Scientist: The target is the PasA protein from Gammaproteobacteria: MNPFLPAVNQKLYFCDLLLQQVDRNLTHVVGPAANLQLALCQSALFQLEVAYRLYLREVATTYRHRAAESISSVEGLIAAMESIDQSPSEAEELANLEADKGSWLANLLNARDRLLAVQPQEAANAASPIAVVQIEQGEDRDELSVDLLSGWLEAFRSLIERHREHMIEC

The starting nanobody, numbered sequentially, is: QVQLQESGGGLVQPGGSLRLSCAASGFTFSDAKMSWVRQAPGEGREWVSSIMGGGGNTYYADSVKGRFTIARDNVKNTLYLLMDSLKSDDTAVYYCARLDDVELRRSWGQGTQVTVSS

Folding the sequences together gives this model.
Amino acid sequence: MNPFLPAVNQKLYFCDLLLQQVDRNLTHVVGPAANLQLALCQSALFQLEVAYRLYLREVATTYRHRAAESISSVEGLIAAMESIDQSPSEAEELANLEADKGSWLANLLNARDRLLAVQPQEAANAASPIAVVQIEQGEDRDELSVDLLSGWLEAFRSLIERHREHMIEC
Amino acid sequence: QVQLQESGGGLVQPGGSLRLSCAASGFTFSDAKMSWVRQAPGEGREWVSSIMGGGGNTYYADSVKGRFTIARDNVKNTLYLLMDSLKSDDTAVYYCARLDDVELRRSWGQGTQVTVSS
Repeated sequence: MNPFLPAVNQKLYFCDLLLQQVDRNLTHVVGPAANLQLALCQSALFQLEVAYRLYLREVATTYRHRAAESISSVEGLIAAMESIDQSPSEAEELANLEADKGSWLANLLNARDRLLAVQPQEAANAASPIAVVQIEQGEDRDELSVDLLSGWLEAFRSLIERHREHMIEC
Repeated sequence: QVQLQESGGGLVQPGGSLRLSCAASGFTFSDAKMSWVRQAPGEGREWVSSIMGGGGNTYYADSVKGRFTIARDNVKNTLYLLMDSLKSDDTAVYYCARLDDVELRRSWGQGTQVTVSS
């Protein structure tokens, strides 16, 4: 029994639930309604990122690594597998996806990293008790939208399903 | 027993249209998230579109947005994909997928071939 498998599935499902709540008609309105839509999208991204971290642990546990809870990156997964003389194709594929700048996984992780960035000019101007973190806005694909997040969710599901079929046969 | 059966594929010229159907049984269709996923020769599966249960919110991959329409008929337990302005890049086997609400995993149909060729 791999305890990470149902945990991954649950986080992907939570992503579905959050995206279902987004009202596309409200994403263009300035104010509290638009902030709610943004919060839902950022929360969905958070569920995907947590699912990815849990999935790294699922792979390690599938190949019988006994300390999977310490794994938090694909580099950590690969090192953990090497320590038990394993080189799973699933881990290699994840590393290759992260390295491919155009991949869905690289784009997902870049979006996560952008949420962690704090603009120096905003920090210098935060005199009020409540500061609003500004996310860089543009017309390109680095804006979080329901369709973009749905695409990442489904790409992740497809990858996991193919990997899980292979891992059963091994 | 969950069963998903795709149909409606075929050979069509660029710029043409097709309607795919997926007959579903063995679960409460109206509550289920349903998706179309495609697989071109030698490639992995690519998500195309999803439709949620209940209110029926729809989502599309950028590559098909504006050209494809997902729809469901909860009386006939049938999922549809209406494909317009087809391109050679749309050539693939198209699968109907259902998200299981207990195991939180997907189940699949057998697929239907769409070929866009002059």

Colleague: All structures and binding effects here are computational predictions, not experimental measurements.

Scientist: The first trial is M52→N/G53→D in the binder's CDR2. M52 rests against target Q20, which G53 only grazes. Would this raise or lower predicted binding?

Colleague: Lower it, most likely, and by a lot. No reliable pose emerges, so the starting design remains our reference. Lost methionine packing or a new charge near target D16 could be responsible.

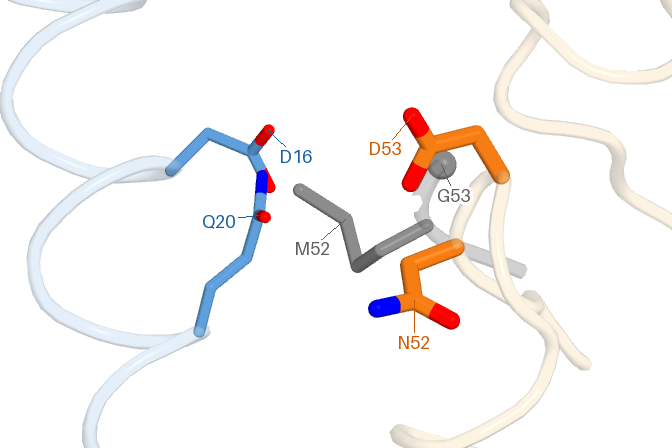
M52→N/G53→D near target D16 and Q20, with old side chains gray, new ones orange and target residues blue. In every panel, a dashed line is a polar contact in that particular model; a bond that most other predictions lack is treated as absent in the text.

Scientist: In CDR3, R105 brushes target N9, while R106 forms salt bridges with target E154 and E161, hydrogen-bonds to S158 and lies against R157. True or false: R105→I/R106→H would boost predicted affinity.

Colleague: False; predicted affinity falls steeply, and the binder cannot be placed confidently. Histidine, shorter and mostly neutral, probably cannot maintain those bridges, though the isoleucine may also hurt.

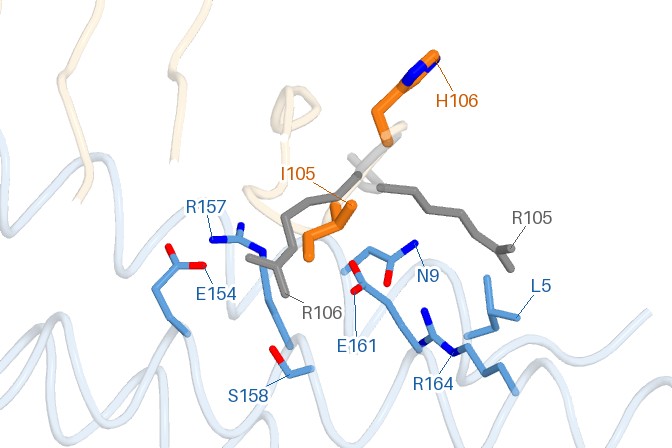
R105→I/R106→H, with target N9, E154, S158 and E161.

Scientist: Binder L104 sits against target N9 and Y13, with R105 just reaching N9. Which way does L104→V/R105→I shift computed affinity?

Colleague: Downward; it likely drops sharply, with no dependable pose. Two adjacent beta-branched residues may strain the loop, and a positive charge is lost too.

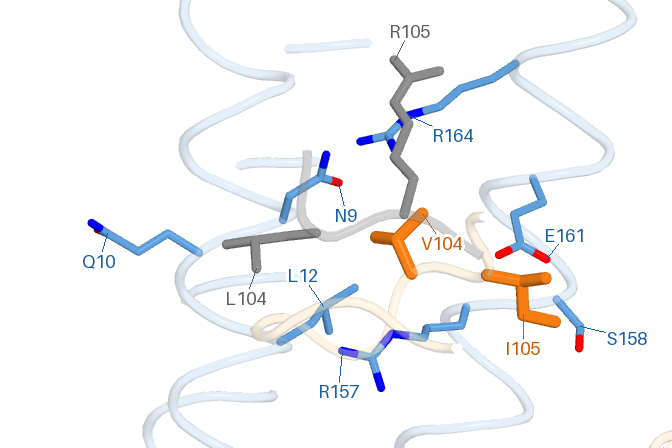
L104→V/R105→I, with target N9, L12 and R164.

Scientist: L104→F/R106→H changes both that leucine and the arginine bridging the target's glutamates. Is it expected to out-bind the reference?

Colleague: No, it is predicted to fall short, though less drastically than the earlier variants. Its pose is uncertain. Lost salt bridges are again plausible, but phenylalanine's own effect cannot be separated.

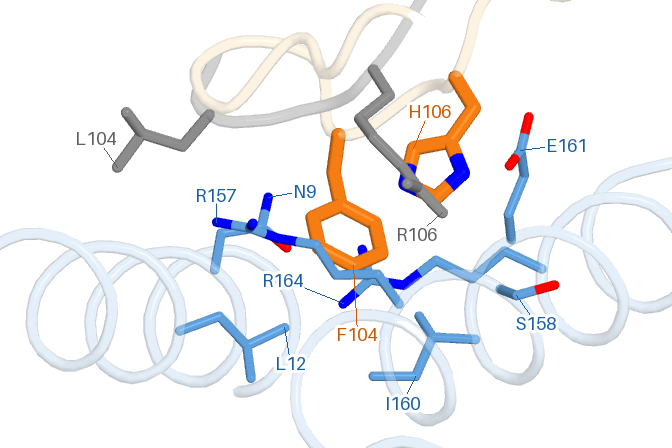
L104→F/R106→H, with target N9, L12, R157 and E161.

Scientist: In CDR2, Y59 hydrogen-bonds to the backbone of target L19 and contacts R24, V146 and S150. In CDR3, L99 leans on target R157. What does Y59→W/L99→E do to complex formation?

Colleague: It is predicted to be strongly disfavored, with no settled pose. Tryptophan adds bulk and lacks tyrosine's hydroxyl, while glutamate may be costly to bury. Either could explain it.

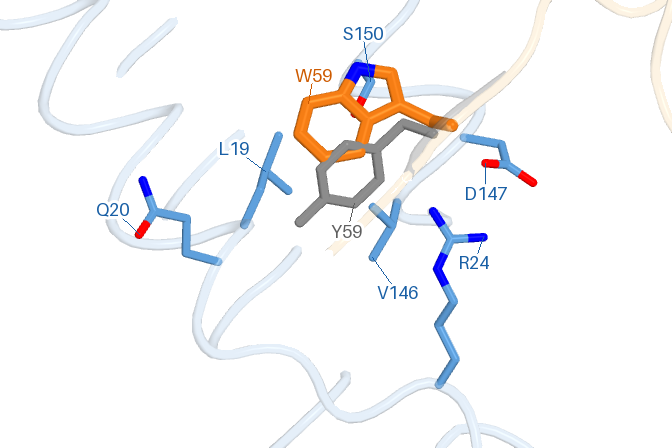
Y59→W, with target L19, R24, V146 and S150.

Scientist: N57, in CDR2, hydrogen-bonds to the backbone of target Q20. Relative to the reference, would N57→T raise or lower predicted binding?

Colleague: Raise it, most likely, so T57 joins the reference. Threonine only skims Q20, binder Y59 loses its packing with target R24, and binder R106 now lies near the like-charged target R157. These contacts don't explain the gain.

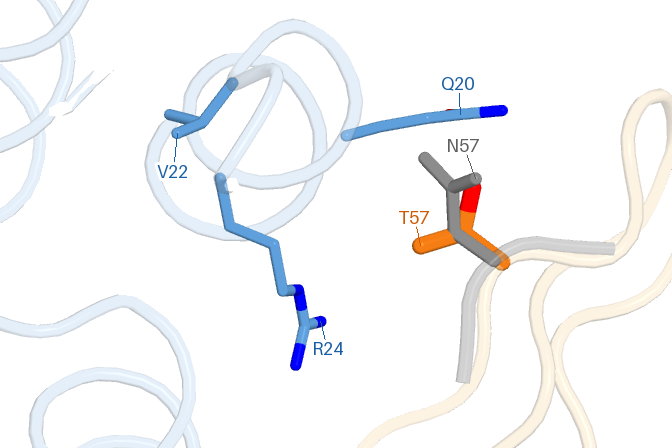
N57→T, with target Q20, V22 and R24.

Scientist: Binder G53 grazes target Q20, and D101, in CDR3, has no lasting target contact. True or false: G53→P/D101→Y would boost modelled affinity.

Colleague: False; computed affinity goes far down, leaving no trustworthy pose. Proline might forbid a backbone shape that glycine allows in CDR2, but this pair doesn't isolate it.

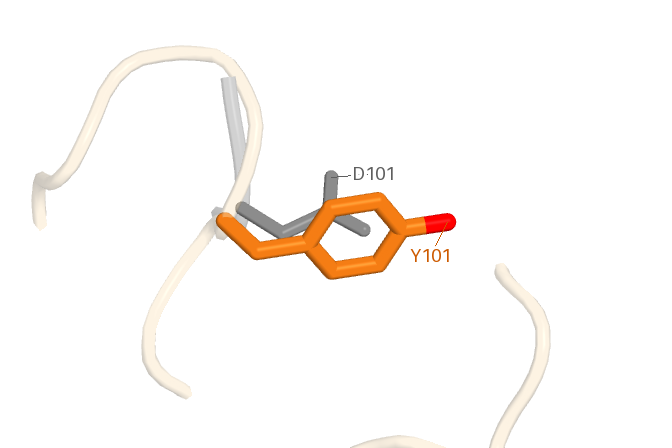
The D101→Y substitution, with no target residue close enough to draw.

Scientist: V102→D/L104→Q replaces a CDR3 valine with no steady target partner and the leucine beside target N9 and Y13. Predict the direction of the affinity shift.

Colleague: Downward, and likely by a wide margin. Without a credible pose, the contacts cannot tell us which substitution matters.

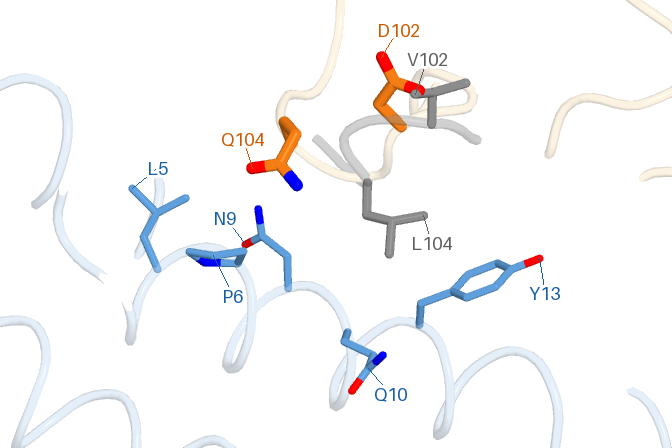
V102→D/L104→Q, with target N9, Q10 and Y13.

Scientist: K33, in CDR1, forms salt bridges with target D16 and E154, close to R157. Binder R106 bridges E154 and E161. Can K33→R/R106→K be expected to out-bind the reference?

Colleague: No, it falls far short in the predictions and finds no convincing pose. Both positive charges survive, which suggests that reach and shape matter at one or both positions.

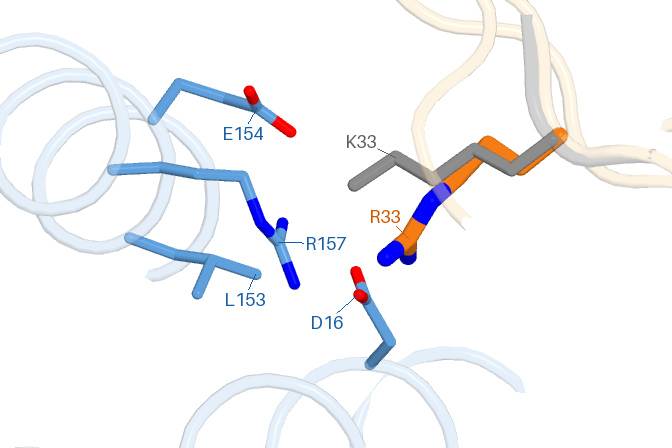
K33→R, with target D16, E154 and R157.

Scientist: Now take V102→D alone, at that valine without a steady target contact. What happens to complex formation?

Colleague: It is predicted to be heavily disfavored, with the pose unresolved. This substitution alone could therefore account for the loss with V102→D/L104→Q. Perhaps valine supports the shape of CDR3, or aspartate is unwelcome near an acidic target surface.

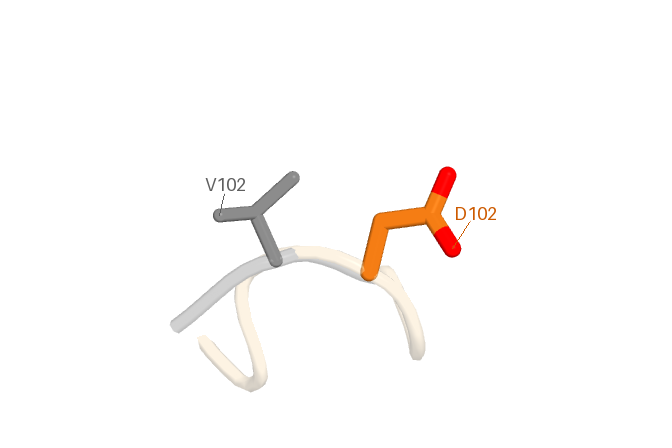
V102→D, with no target residue near enough to show.

Scientist: S50, in CDR2, lightly touches target E154, and binder L99 still lies against target R157. Would S50→Q/L99→E raise or lower computed binding?

Colleague: Lower it greatly, most likely; no reliable pose appears. Both trials containing L99→E fare badly, possibly because target D16 and E154 repel it despite the nearby arginine. Glutamine could also crowd position 50.

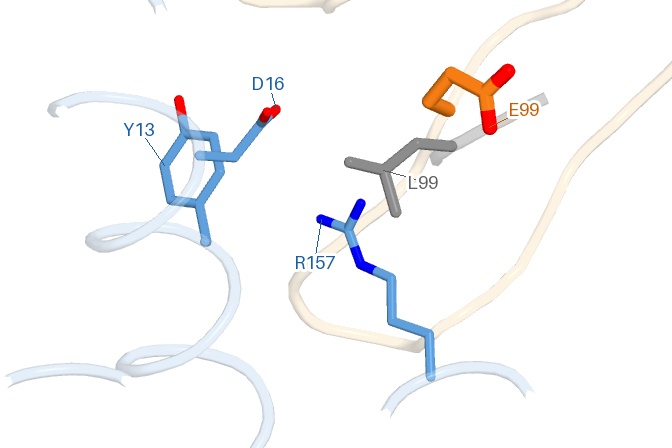
L99→E, with target Y13, D16 and R157.

Scientist: Binder D101 has no regular partner, while L104 contacts target N9 and Y13. True or false: D101→Y/L104→Q would be expected to boost affinity.

Colleague: True, predicted affinity goes up, and both enter the reference. Y101 settles against target Y13 and D16, while Q104 contacts N9 and L12 and hydrogen-bonds to R157. Binder Y59 gains packing with target L19, and binder V102 and R106 gain backbone hydrogen bonds to N9 and E161, respectively.

The added contacts and the removal of an acid may both help. Each substitution appeared earlier in a losing pair, so a poor pair needn't condemn both members.

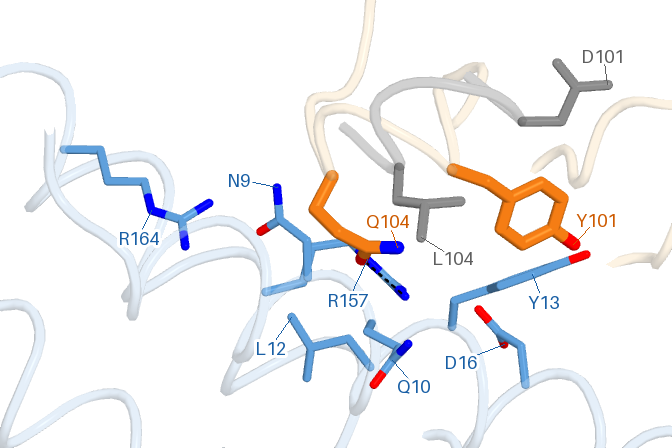
D101→Y/L104→Q, with target N9, L12, Y13, D16 and R157.

Scientist: Y101→Q/E103→R replaces that tyrosine against target Y13 and D16, plus a CDR3 glutamate now barely reaching target N9 and R164. Which way does predicted affinity move?

Colleague: Upward; it likely rises, and this becomes the reference. Q101 keeps the packing and adds a hydrogen bond to D16. The backbone of R103 bonds to N9, replacing the bond from binder V102. The extra polar contact or the charge reversal may suit this acidic site, though R103 forms no salt bridge.

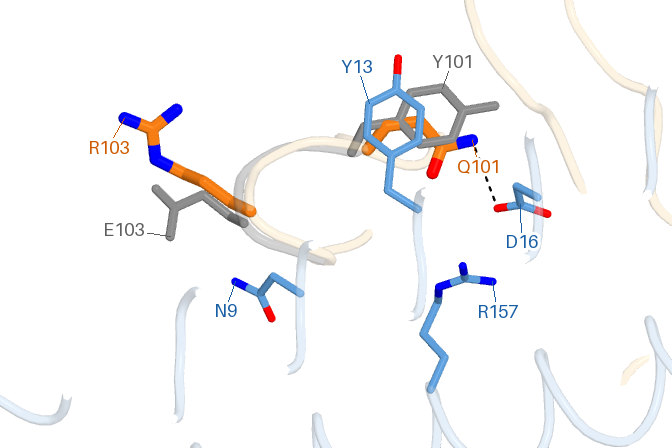
Y101→Q/E103→R, with target N9, Y13 and D16.

Scientist: G55, in CDR2, just brushes target Q20. Is G55→Q expected to out-bind the reference?

Colleague: No, it is predicted roughly to tie, so glycine stays. The glutamine makes no persistent target contact and probably faces solvent.

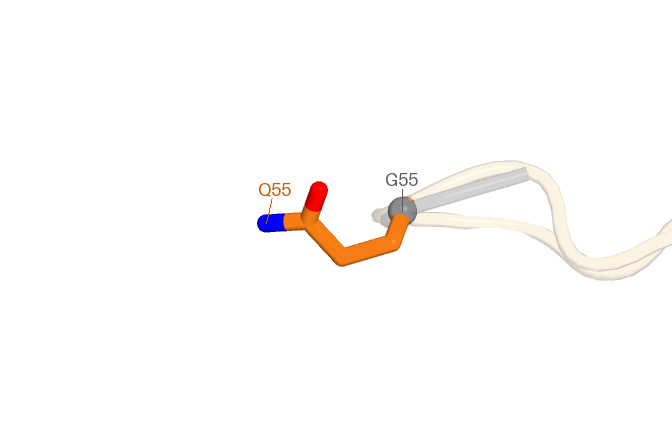
G55→Q, with no target residue within drawing range.

Scientist: G55→Y/R106→S changes that same glycine and the arginine holding target E154, S158 and E161. Predict the effect on complex formation.

Colleague: It is predicted to be strongly disfavored. The binder shifts position, with Y55 against the target's D100 and S106 lacking any steady contact. Losing the arginine probably removes an anchor, although tyrosine may contribute to the move.

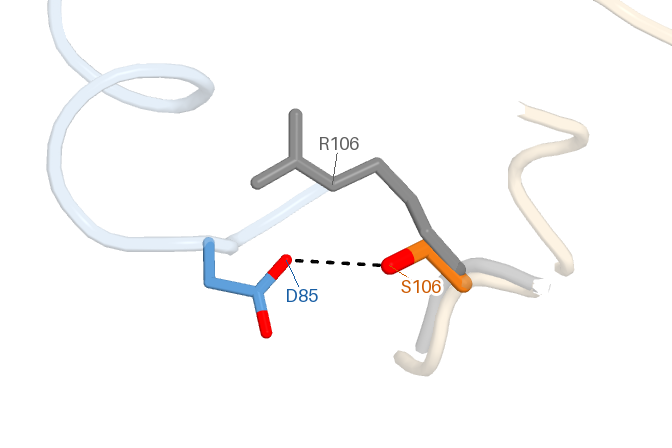
R106→S, with target D85.

Scientist: Binder Q101 contacts target Y13 and hydrogen-bonds to D16, and R106 holds E161 through both side chain and backbone. Would Q101→L/R106→P raise or lower predicted binding?

Colleague: Lower it, most likely, and severely, with no well-defined pose. Leucine's side chain cannot hydrogen-bond, and proline lacks both the charge and a backbone NH, so both sites may suffer.

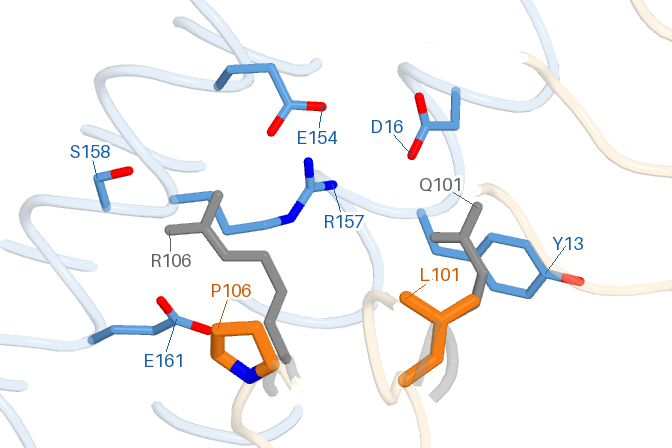
Q101→L/R106→P, with target Y13, D16, E154 and E161.

Scientist: True or false: R106→L alone, replacing the arginine that bridges target E154 and E161, would boost predicted affinity.

Colleague: False; modelled affinity plunges, and no pose is dependable. This isolates position 106. A hydrophobic side chain apparently cannot replace a long, charged one that reaches two glutamates.

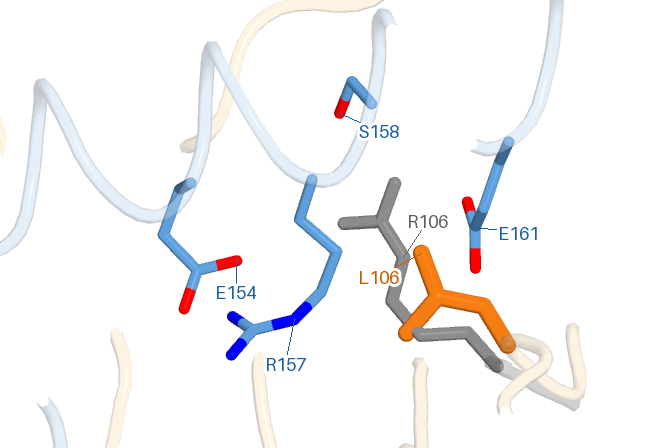
R106→L, with target E154, R157, S158 and E161.

Scientist: Binder K33 pairs with target D16 and E154. In which direction does K33→H shift computed affinity?

Colleague: Downward; it likely drops a long way. H33 scarcely reaches D16, E154 or R157. Binder Y59 also loses its hydrogen bond to target L19, and binder R106 its packing against R157. Histidine seems too short and too weakly charged to link the two acids.

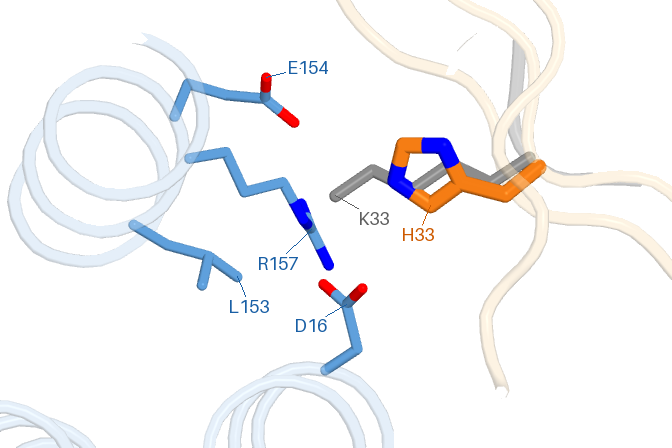
K33→H, with target D16, E154 and R157.

Scientist: Which design comes out best overall?

Colleague: The one carrying N57→T/D101→Q/E103→R/L104→Q relative to the start. It is predicted to bind far better, with a confidently modelled interface: QVQLQESGGGLVQPGGSLRLSCAASGFTFSDAKMSWVRQAPGEGREWVSSIMGGGGTTYYADSVKGRFTIARDNVKNTLYLLMDSLKSDDTAVYYCARLDQVRQRRSWGQGTQVTVSS

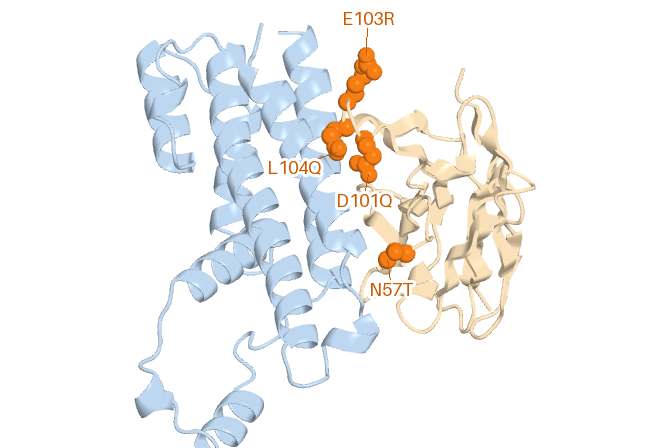
The final complex, with the target pale blue, the binder pale orange and side chains that differ from the start as orange spheres.

Scientist: So what does this target want from a binder?

Colleague: The predictions favor well-placed positive charges facing its acidic helices: lysine at 33 for target D16 and E154, and arginine at 106 for E154 and E161. Binder R105 also pairs with target E165 in the final model. In CDR3, they favor glutamines at 101 and 104, which both pack and hydrogen-bond, alongside arginine at 103, although those gains come from paired substitutions. Threonine is preferred at 57, for unclear reasons.

Binder W47, M52, Y59 and L99 supply packing, and K65 bridges to target D147, though none is tested alone. The predictions argue against replacing K33 or R106 and against aspartate at 102. Less certainly, they discourage glutamate at 99, isoleucine at 105 and giving up glycine at 53.